# Shaping a minibinder for an extensin-like C-terminal domain-containing protein

How can a small helical protein grip a surface made largely of loops? This site on an extensin-like C-terminal domain-containing protein mixes aromatic and aliphatic side chains with acidic groups and backbone atoms. A binder must cover the oily parts without stranding the polar ones away from water.

The target sequence, possibly one domain of the protein: MKPWLCAAGVELRDAVTTWYPDRRTTSDGWLGDARHAARKSDHNPDSTGCVRAIDIDSRLDSSEGLSVYLADQIRICAKTDKRISYVIHNGMIASRILNFKWRKYSGFNKHTKHIHVSFTKAGDKDGRAFDIPLLGGKI

The starting 66-residue minibinder: MIEERKELLKEVMKSKNYKKEFKKFRRELPKSFLKEAAENGGNPKIIKEWMQLFYEAGKEYKKKLQ

Here is the predicted structure of the unmutated complex.
Amino acid sequence: MKPWLCAAGVELRDAVTTWYPDRRTTSDGWLGDARHAARKSDHNPDSTGCVRAIDIDSRLDSSEGLSVYLADQIRICAKTDKRISYVIHNGMIASRILNFKWRKYSGFNKHTKHIHVSFTKAGDKDGRAFDIPLLGGKI
Amino acid sequence: MIEERKELLKEVMKSKNYKKEFKKFRRELPKSFLKEAAENGGNPKIIKEWMQLFYEAGKEYKKKLQ
Repeated sequence: MKPWLCAAGVELRDAVTTWYPDRRTTSDGWLGDARHAARKSDHNPDSTGCVRAIDIDSRLDSSEGLSVYLADQIRICAKTDKRISYVIHNGMIASRILNFKWRKYSGFNKHTKHIHVSFTKAGDKDGRAFDIPLLGGKI
Repeated sequence: MIEERKELLKEVMKSKNYKKEFKKFRRELPKSFLKEAAENGGNPKIIKEWMQLFYEAGKEYKKKLQ
């Protein structure tokens, strides 16, 4: 079994890189490491190898603060796009269970160096562009 | 500041070199947005206007590629 990133995750990551081609990628991620493998995480592959999470490095350009707007727009998009499960950034989480309202994230990792995005099974093979203004739409 | 960016978008889309000019435009647009948002205390109306410009820029570029 070889891990593979869901099509929605591939699309979101590609759209970010298209709009912010000089961004830092040090904190990018998708496939969980050994620490993730020992616990539940959407970075761990399912029985088919599908990984349903990405981390997007928060440094999108030379200006600070753009990631806060991007995380919020991913949250708004998720209200009408079933492929997104939840978003974590800067100690806050927005998930479908609470209608994507921001609330304090209780996990130890505050996700300040990246935006965590988890996807639903609906995104496994559905790589359509996301309706996210900061990403201008994929061409 | 946003009006200057709107006018620049029109000029970029008329350019024979629009792909290259759009790359420059795209790199500067977030910087201009963040500066004006900060200068206006994160005013939601101003942020909304900039988000509409981001969307319009992507849409216009996609049309040129067809």

All structures and binding outcomes here are computational estimates, and none has been measured. Each variant is compared with the template, the best design so far. Mutated residues always belong to the binder, and the partners they touch belong to the target.

## Tyrosine in place of Pro30, leucine in place of Lys31

Pro30, in the binder's second helix, rests against target Tyr20 and Leu66, while Lys31 grazes Asp61, Ser62 and Ser63. How does a more hydrophobic pair fare?

Result: The variant ranks far worse, with no reliable placement on the target. Tyrosine may be too bulky here, though either mutation could be responsible.

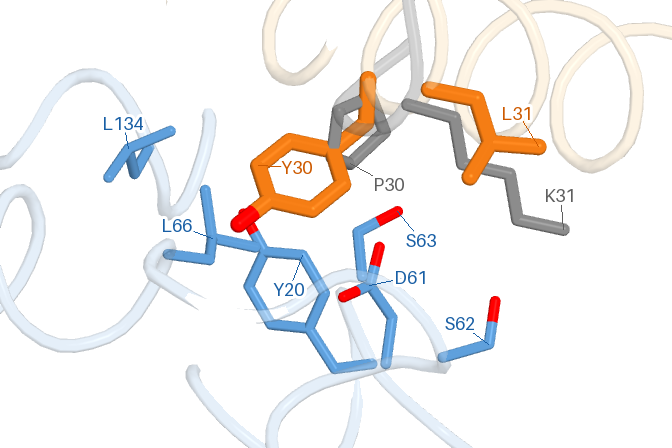
Tyr30 and Leu31 overlaid on the earlier pose near target Tyr20, Asp61 and Leu66, with old side chains gray, new ones orange and target residues blue. In every panel, a dashed line is a polar contact in that particular model; a bond that most other predictions lack is treated as absent in the text.

## Aspartate in place of Glu36, isoleucine in place of Ala37

Glu36 has no lasting partner, and Ala37 only brushes target Tyr69. What do these second-helix mutations do?

Result: The ranking is essentially unchanged, and the template stays. Ile37 now lies against Tyr69 and Asp36 has no partner, so the added contact brings no evident gain.

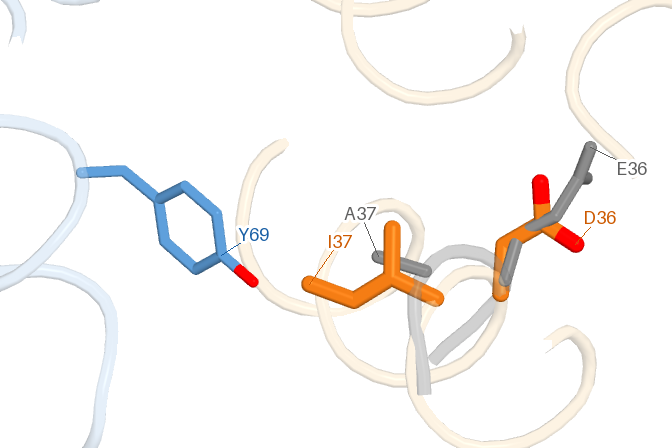
Ile37 and Asp36 with target Tyr69.

## Isoleucine in place of Phe54 and of Leu65

In the third helix, Phe54 leans on target Leu134, while Leu65 makes no consistent contact. Can isoleucine serve at both?

Result: This is a poorer predicted binder, and its position is uncertain. Isoleucine probably cannot cover Leu134 as the broad ring does.

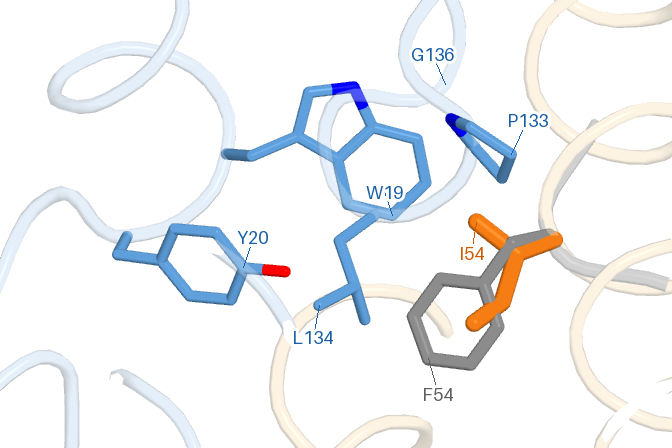
Ile54 overlaid on the earlier pose near target Trp19 and Leu134.

## Tyrosine in place of Phe33, aspartate in place of Gly58, glycine in place of Lys62

Phe33 meets target Leu66 and Tyr69, Gly58 skims Trp19 and Gly136, and Lys62 lies against Ile139. How do the mutations combine?

Result: The calculation disfavors them and finds no dependable pose. A buried hydroxyl, a misplaced charge or a helix loosened by glycine could each contribute.

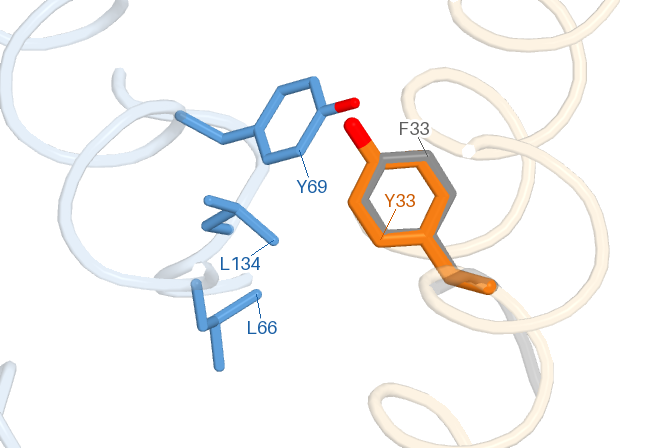
Tyr33 overlaid on the earlier pose near target Leu66, Tyr69 and Leu134.

## Alanine in place of Ser32, asparagine in place of Gly42, glutamine in place of Gly58

Ser32 and the loop residue Gly42 lack regular partners, and Gly58 hardly reaches target Trp19 and Gly136. What happens when both glycines gain amide side chains?

Result: Predicted affinity is much higher, and all three mutations enter the template. Asn42 hydrogen-bonds to Tyr69, Gln58 settles against Trp19 and Gly136, and Ala32 has no partner. Binder Leu29 also gains Trp19 and Phe33 gains Leu134, while Ile47 eases off Tyr69. The amides plausibly extend the interface without adding charge, but no single mutation can be credited.

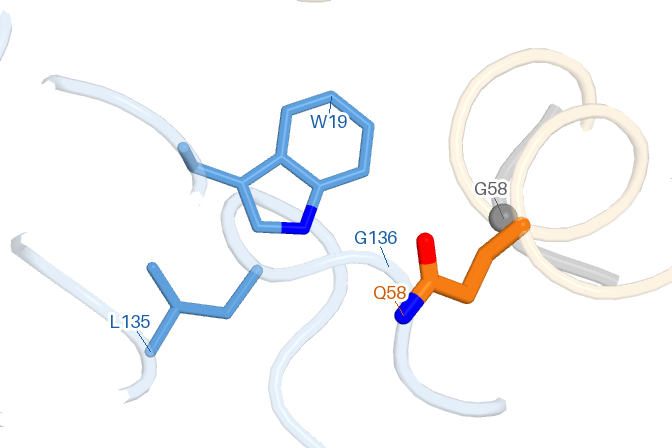
Gln58 beside target Trp19, Leu135 and Gly136.

## Leucine in place of Pro30, serine in place of Ile47

Pro30 sits against target Tyr20 and Leu66, and Ile47, in the third helix, now just grazes Tyr69. What follows from enlarging one and shrinking the other?

Result: The variant ranks much worse. Leu30 keeps proline's partners, but Ser47 loses the target and binder Leu29 leaves Trp19. New salt bridges, from binder Lys23 to Asp22 and Arg27 to Asp61, do not compensate. Lost hydrophobic cover or an awkward leucine may be the cause.

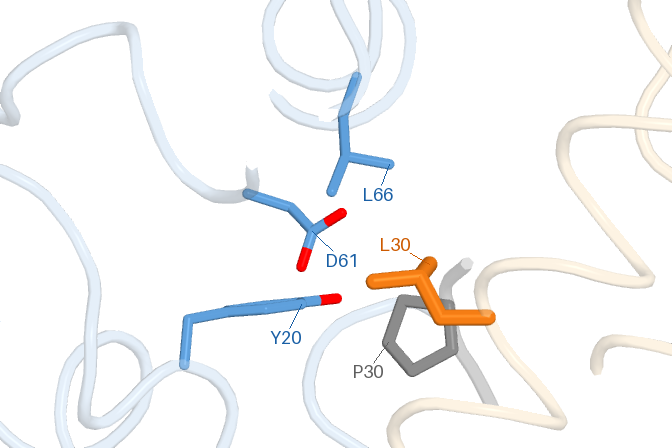
Leu30 among target Tyr20, Asp61 and Leu66.

## Valine in place of Arg26, phenylalanine in place of Met51

Arg26, in the second helix, lies on target Trp19 and hydrogen-bonds to the Thr18 backbone. Met51, in the third, contacts Pro133, Leu134 and Ile139. Do these mutations suit them?

Result: They are strongly disfavored by the calculation, which cannot place the binder reliably. Valine lacks arginine's reach, and a rigid ring may not fit where methionine bends.

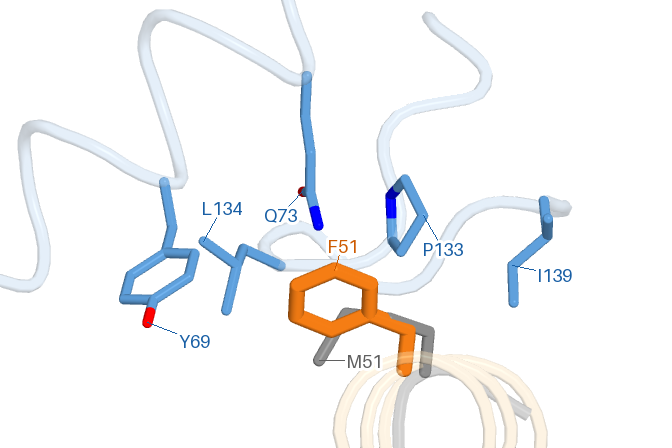
Phe51 near target Pro133, Leu134 and Ile139.

## Serine in place of Arg26, leucine in place of Phe54

Both original residues touch target Trp19, with Arg26 also bonding to Thr18 and Phe54 covering Leu134. How do smaller side chains perform?

Result: Predicted affinity is far lower, and no trustworthy pose emerges. Shortening both probably uncovers Trp19.

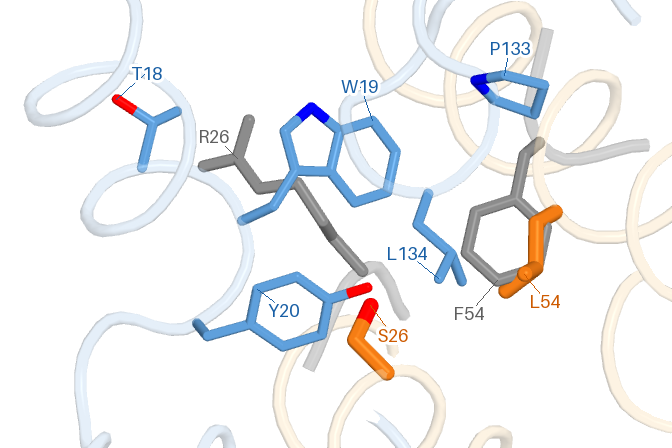
Leu54 and Ser26 near target Thr18, Trp19 and Leu134.

## Phenylalanine in place of Leu9, aspartate in place of Met51, leucine in place of Lys59

Of these residues, only Met51 consistently meets the target, at Pro133, Leu134 and Ile139. What is the effect of a charge there?

Result: The variant is a much poorer predicted binder, without a settled position. Burying a carboxylate on this nonpolar patch is likely costly, though the other mutations may disturb the fold.

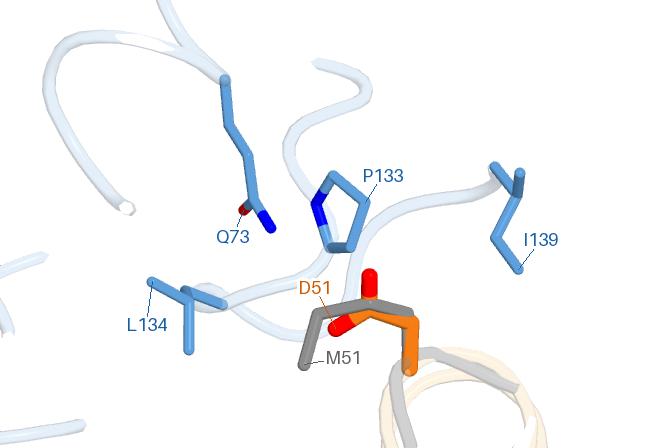
Asp51 overlaid on the earlier pose near target Pro133, Leu134 and Ile139.

## Isoleucine in place of Met13, valine in place of Pro30

Met13, in the first helix, has no regular partner, while Pro30 touches target Tyr20 and Leu66. How do branched side chains compare?

Result: The calculation favors the pair, and both join the template. Val30 contacts Asp61 and Leu66, while Ile13 stays off the interface. Binder Asn42 and Ile47 close on Tyr69, and Arg26 moves its backbone hydrogen bond from Thr18 to Trp19. Leu29 releases Trp19, and Phe33 releases Leu134. Valine may help by staying compact while restoring the backbone NH that proline lacks, though Ile13 could also contribute.

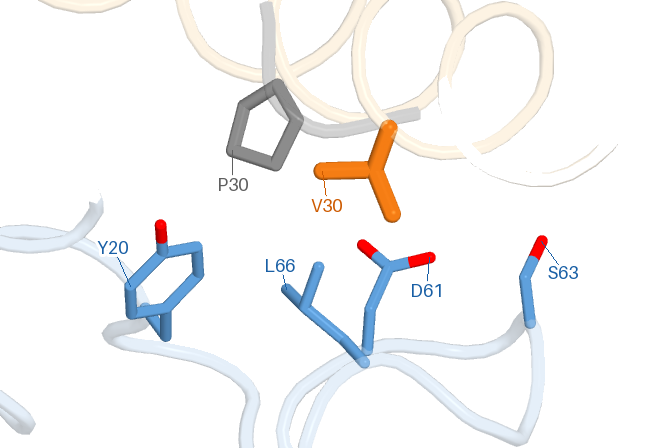
Val30 among target Tyr20, Asp61, Ser63 and Leu66.

## Valine in place of Phe33, arginine in place of Ile47

Both original residues press on target Tyr69, and Phe33 also covers Leu66. What comes of making one smaller and the other charged?

Result: The ranking is far worse, and the pose is uncertain. Together the mutations probably dismantle the hydrophobic cover around Tyr69.

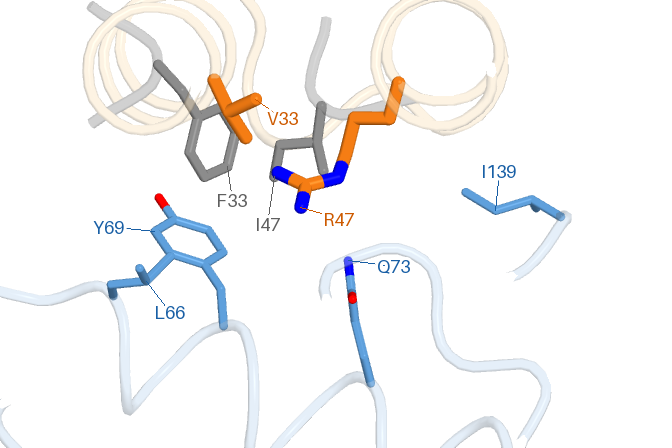
Val33 and Arg47 near target Leu66, Tyr69 and Gln73.

## Lysine in place of Ile13, valine in place of Arg26, glutamate in place of Lys48

Ile13 has no partner, and Lys48 touches target Ile139. Arg26 spans Trp19, Tyr20 and Pro21 and bonds to the Trp19 backbone. How does this combination rank?

Result: It ranks worse. Glu48 still reaches Ile139 and Lys13 has no partner, but Val26 retains only Tyr20. Losing arginine's length and hydrogen bond is the most visible explanation.

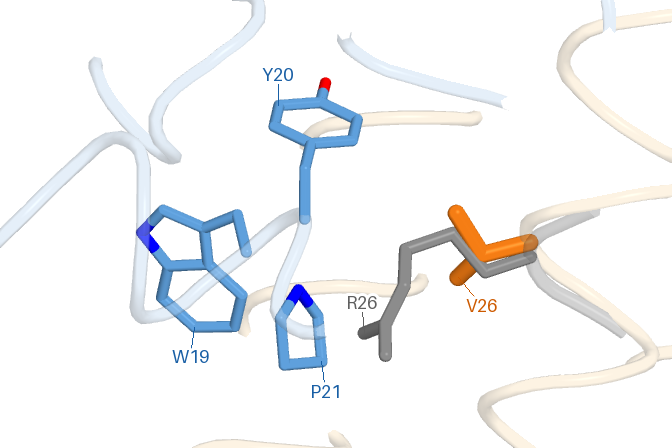
Val26 beside target Trp19, Tyr20 and Pro21.

## Leucine in place of Phe33, valine in place of Met51

Phe33 covers target Leu66 and Tyr69, and Met51 spans Pro133, Leu134 and Ile139. How do smaller nonpolar residues do?

Result: Predicted affinity falls sharply, and the binder finds no clear position. These patches seem to need shape as well as hydrophobicity.

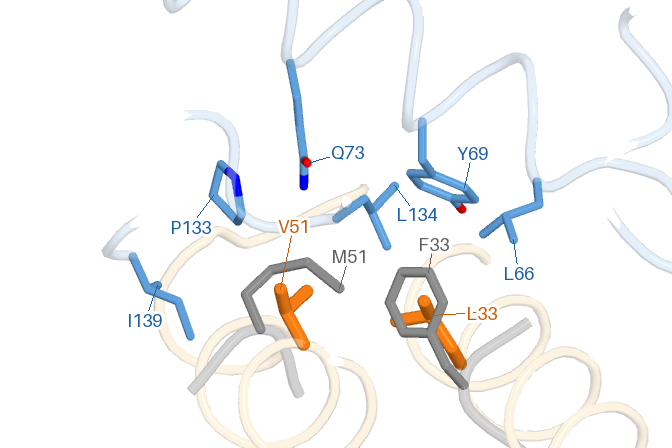
Val51 and Leu33 near target Leu66, Tyr69, Leu134 and Ile139.

## Leucine in place of Val30, isoleucine in place of Met51

Val30 meets target Asp61 and Leu66, while Met51 lies on Pro133, Leu134 and Ile139. Do these conservative mutations matter?

Result: The calculation heavily disfavors them and yields no reliable pose. Leucine may crowd position 30, and branched isoleucine may fail to follow methionine's path.

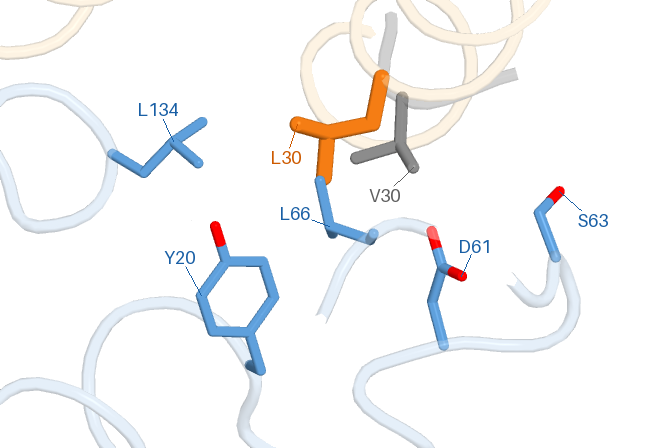
Leu30 near target Tyr20, Asp61 and Leu66.

## Arginine in place of Lys23, leucine in place of Met51

Lys23, in the second helix, forms a salt bridge with target Asp22, and Met51 touches Pro133, Leu134 and Ile139. What changes when each keeps its chemical class?

Result: This is a far poorer predicted binder. Arg23 trades the bridge for contact with Pro21, while Leu51 keeps methionine's partners and adds Gln73. The contacts do not readily explain so large a drop.

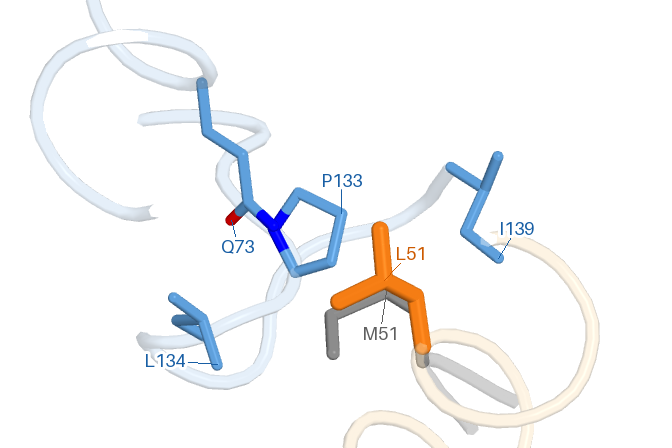
Leu51 among target Gln73, Pro133, Leu134 and Ile139.

## Leucine in place of Arg5, aspartate in place of Lys23

Arg5, in the first helix, has no steady partner, whereas Lys23 pairs with target Asp22. What does reversing that lysine's charge do?

Result: The variant ranks better, and both mutations are carried forward. Leu5 stays off the interface, and Asp23 sits near the like-charged Asp22. These contacts do not account for the gain, but the Lys23 bridge appears dispensable.

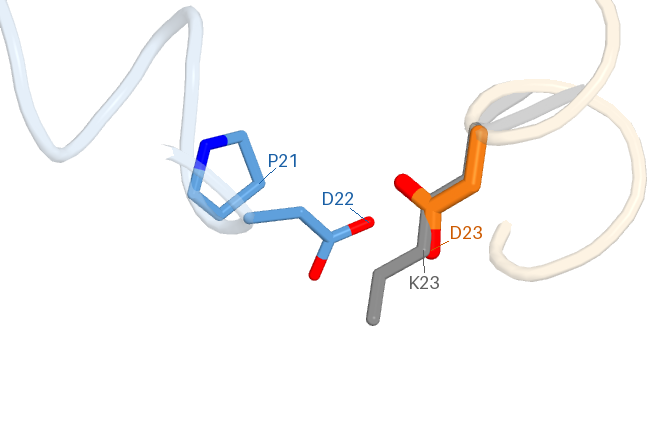
Asp23 near target Pro21 and Asp22.

## Tyrosine in place of Phe33, aspartate in place of Gln58

Phe33 lies against target Leu66 and Tyr69. Gln58 touches Trp19 and now hydrogen-bonds to the backbone of Leu134 and Gly136. How do a hydroxyl and a carboxylate fit?

Result: Predicted affinity is much lower, with no dependable placement. Aspartate is shorter than glutamine and cannot donate hydrogen bonds, while tyrosine may bury its hydroxyl. Their effects remain unseparated.

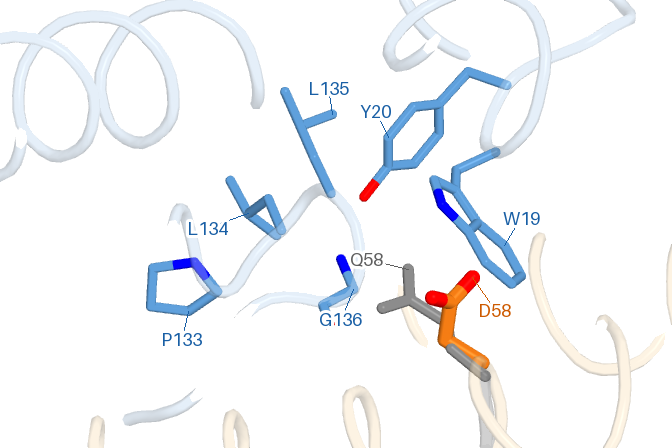
Asp58 overlaid on the earlier pose near target Trp19, Leu134 and Gly136.

## Arginine in place of Leu34, glutamate in place of Met51

Leu34 contacts target Ser63, Leu66 and Tyr69, and Met51 covers Pro133, Leu134 and Ile139. What do long charged side chains do here?

Result: The variant ranks far worse and lacks a convincing pose. Both charges would probably lose water on largely nonpolar surfaces.

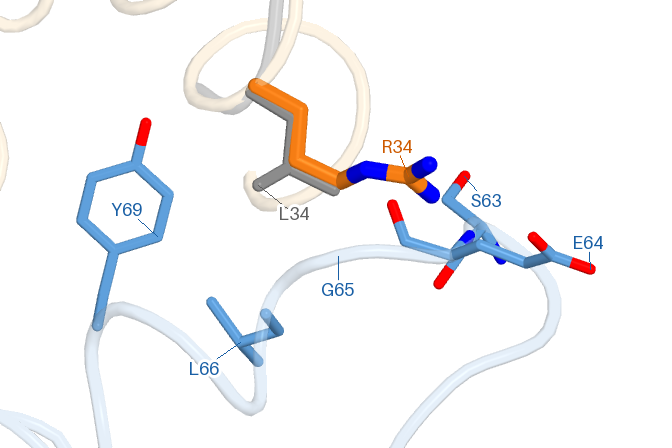
Arg34 overlaid on the earlier pose near target Ser63, Leu66 and Tyr69.

## What this target wants

The best design carries Leu5, Ile13, Asp23, Val30, Ala32, Asn42 and Gln58. It ranks far better than the start, and its interface is predicted with confidence.

Its sequence: MIEELKELLKEVIKSKNYKKEFDKFRRELVKAFLKEAAENGNNPKIIKEWMQLFYEAQKEYKKKLQ

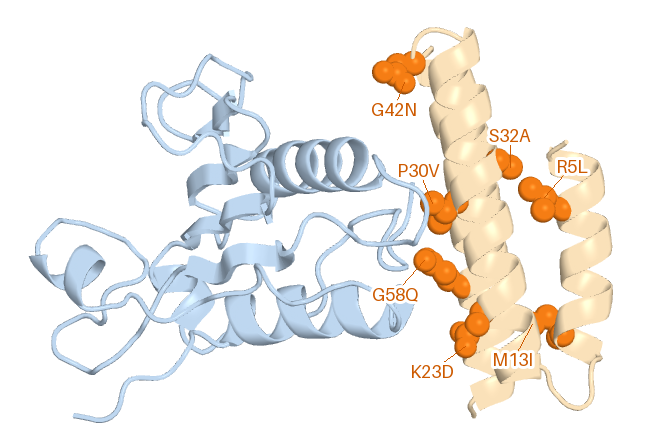
The final complex, with the target pale blue, the binder pale orange and side chains that differ from the start as orange spheres.

The predictions favor a fitted hydrophobic center. Binder Phe33 and Leu34 cover target Leu66 and Tyr69, aided by compact Val30 on Leu66 and Ile47 on Tyr69. Flexible, unbranched Met51 spans Pro133, Leu134 and Ile139, while aromatic Phe54 covers Leu134.

Around that center, they favor polar side chains that both pack and hydrogen-bond: binder Arg26 at Trp19, Asn42 at Tyr69, and Gln58 at the backbone of Leu134 and Gly136. Arg27 keeps a salt bridge to target Asp22, but position 23 need not supply one.

They disfavor variants with short side chains at binder position 26, leucine or tyrosine at 30, charges at 34, 47 or 58, and any tested replacement of Phe33, Met51 or Phe54. Because mutations always came in groups, these preferences are inferences from combinations.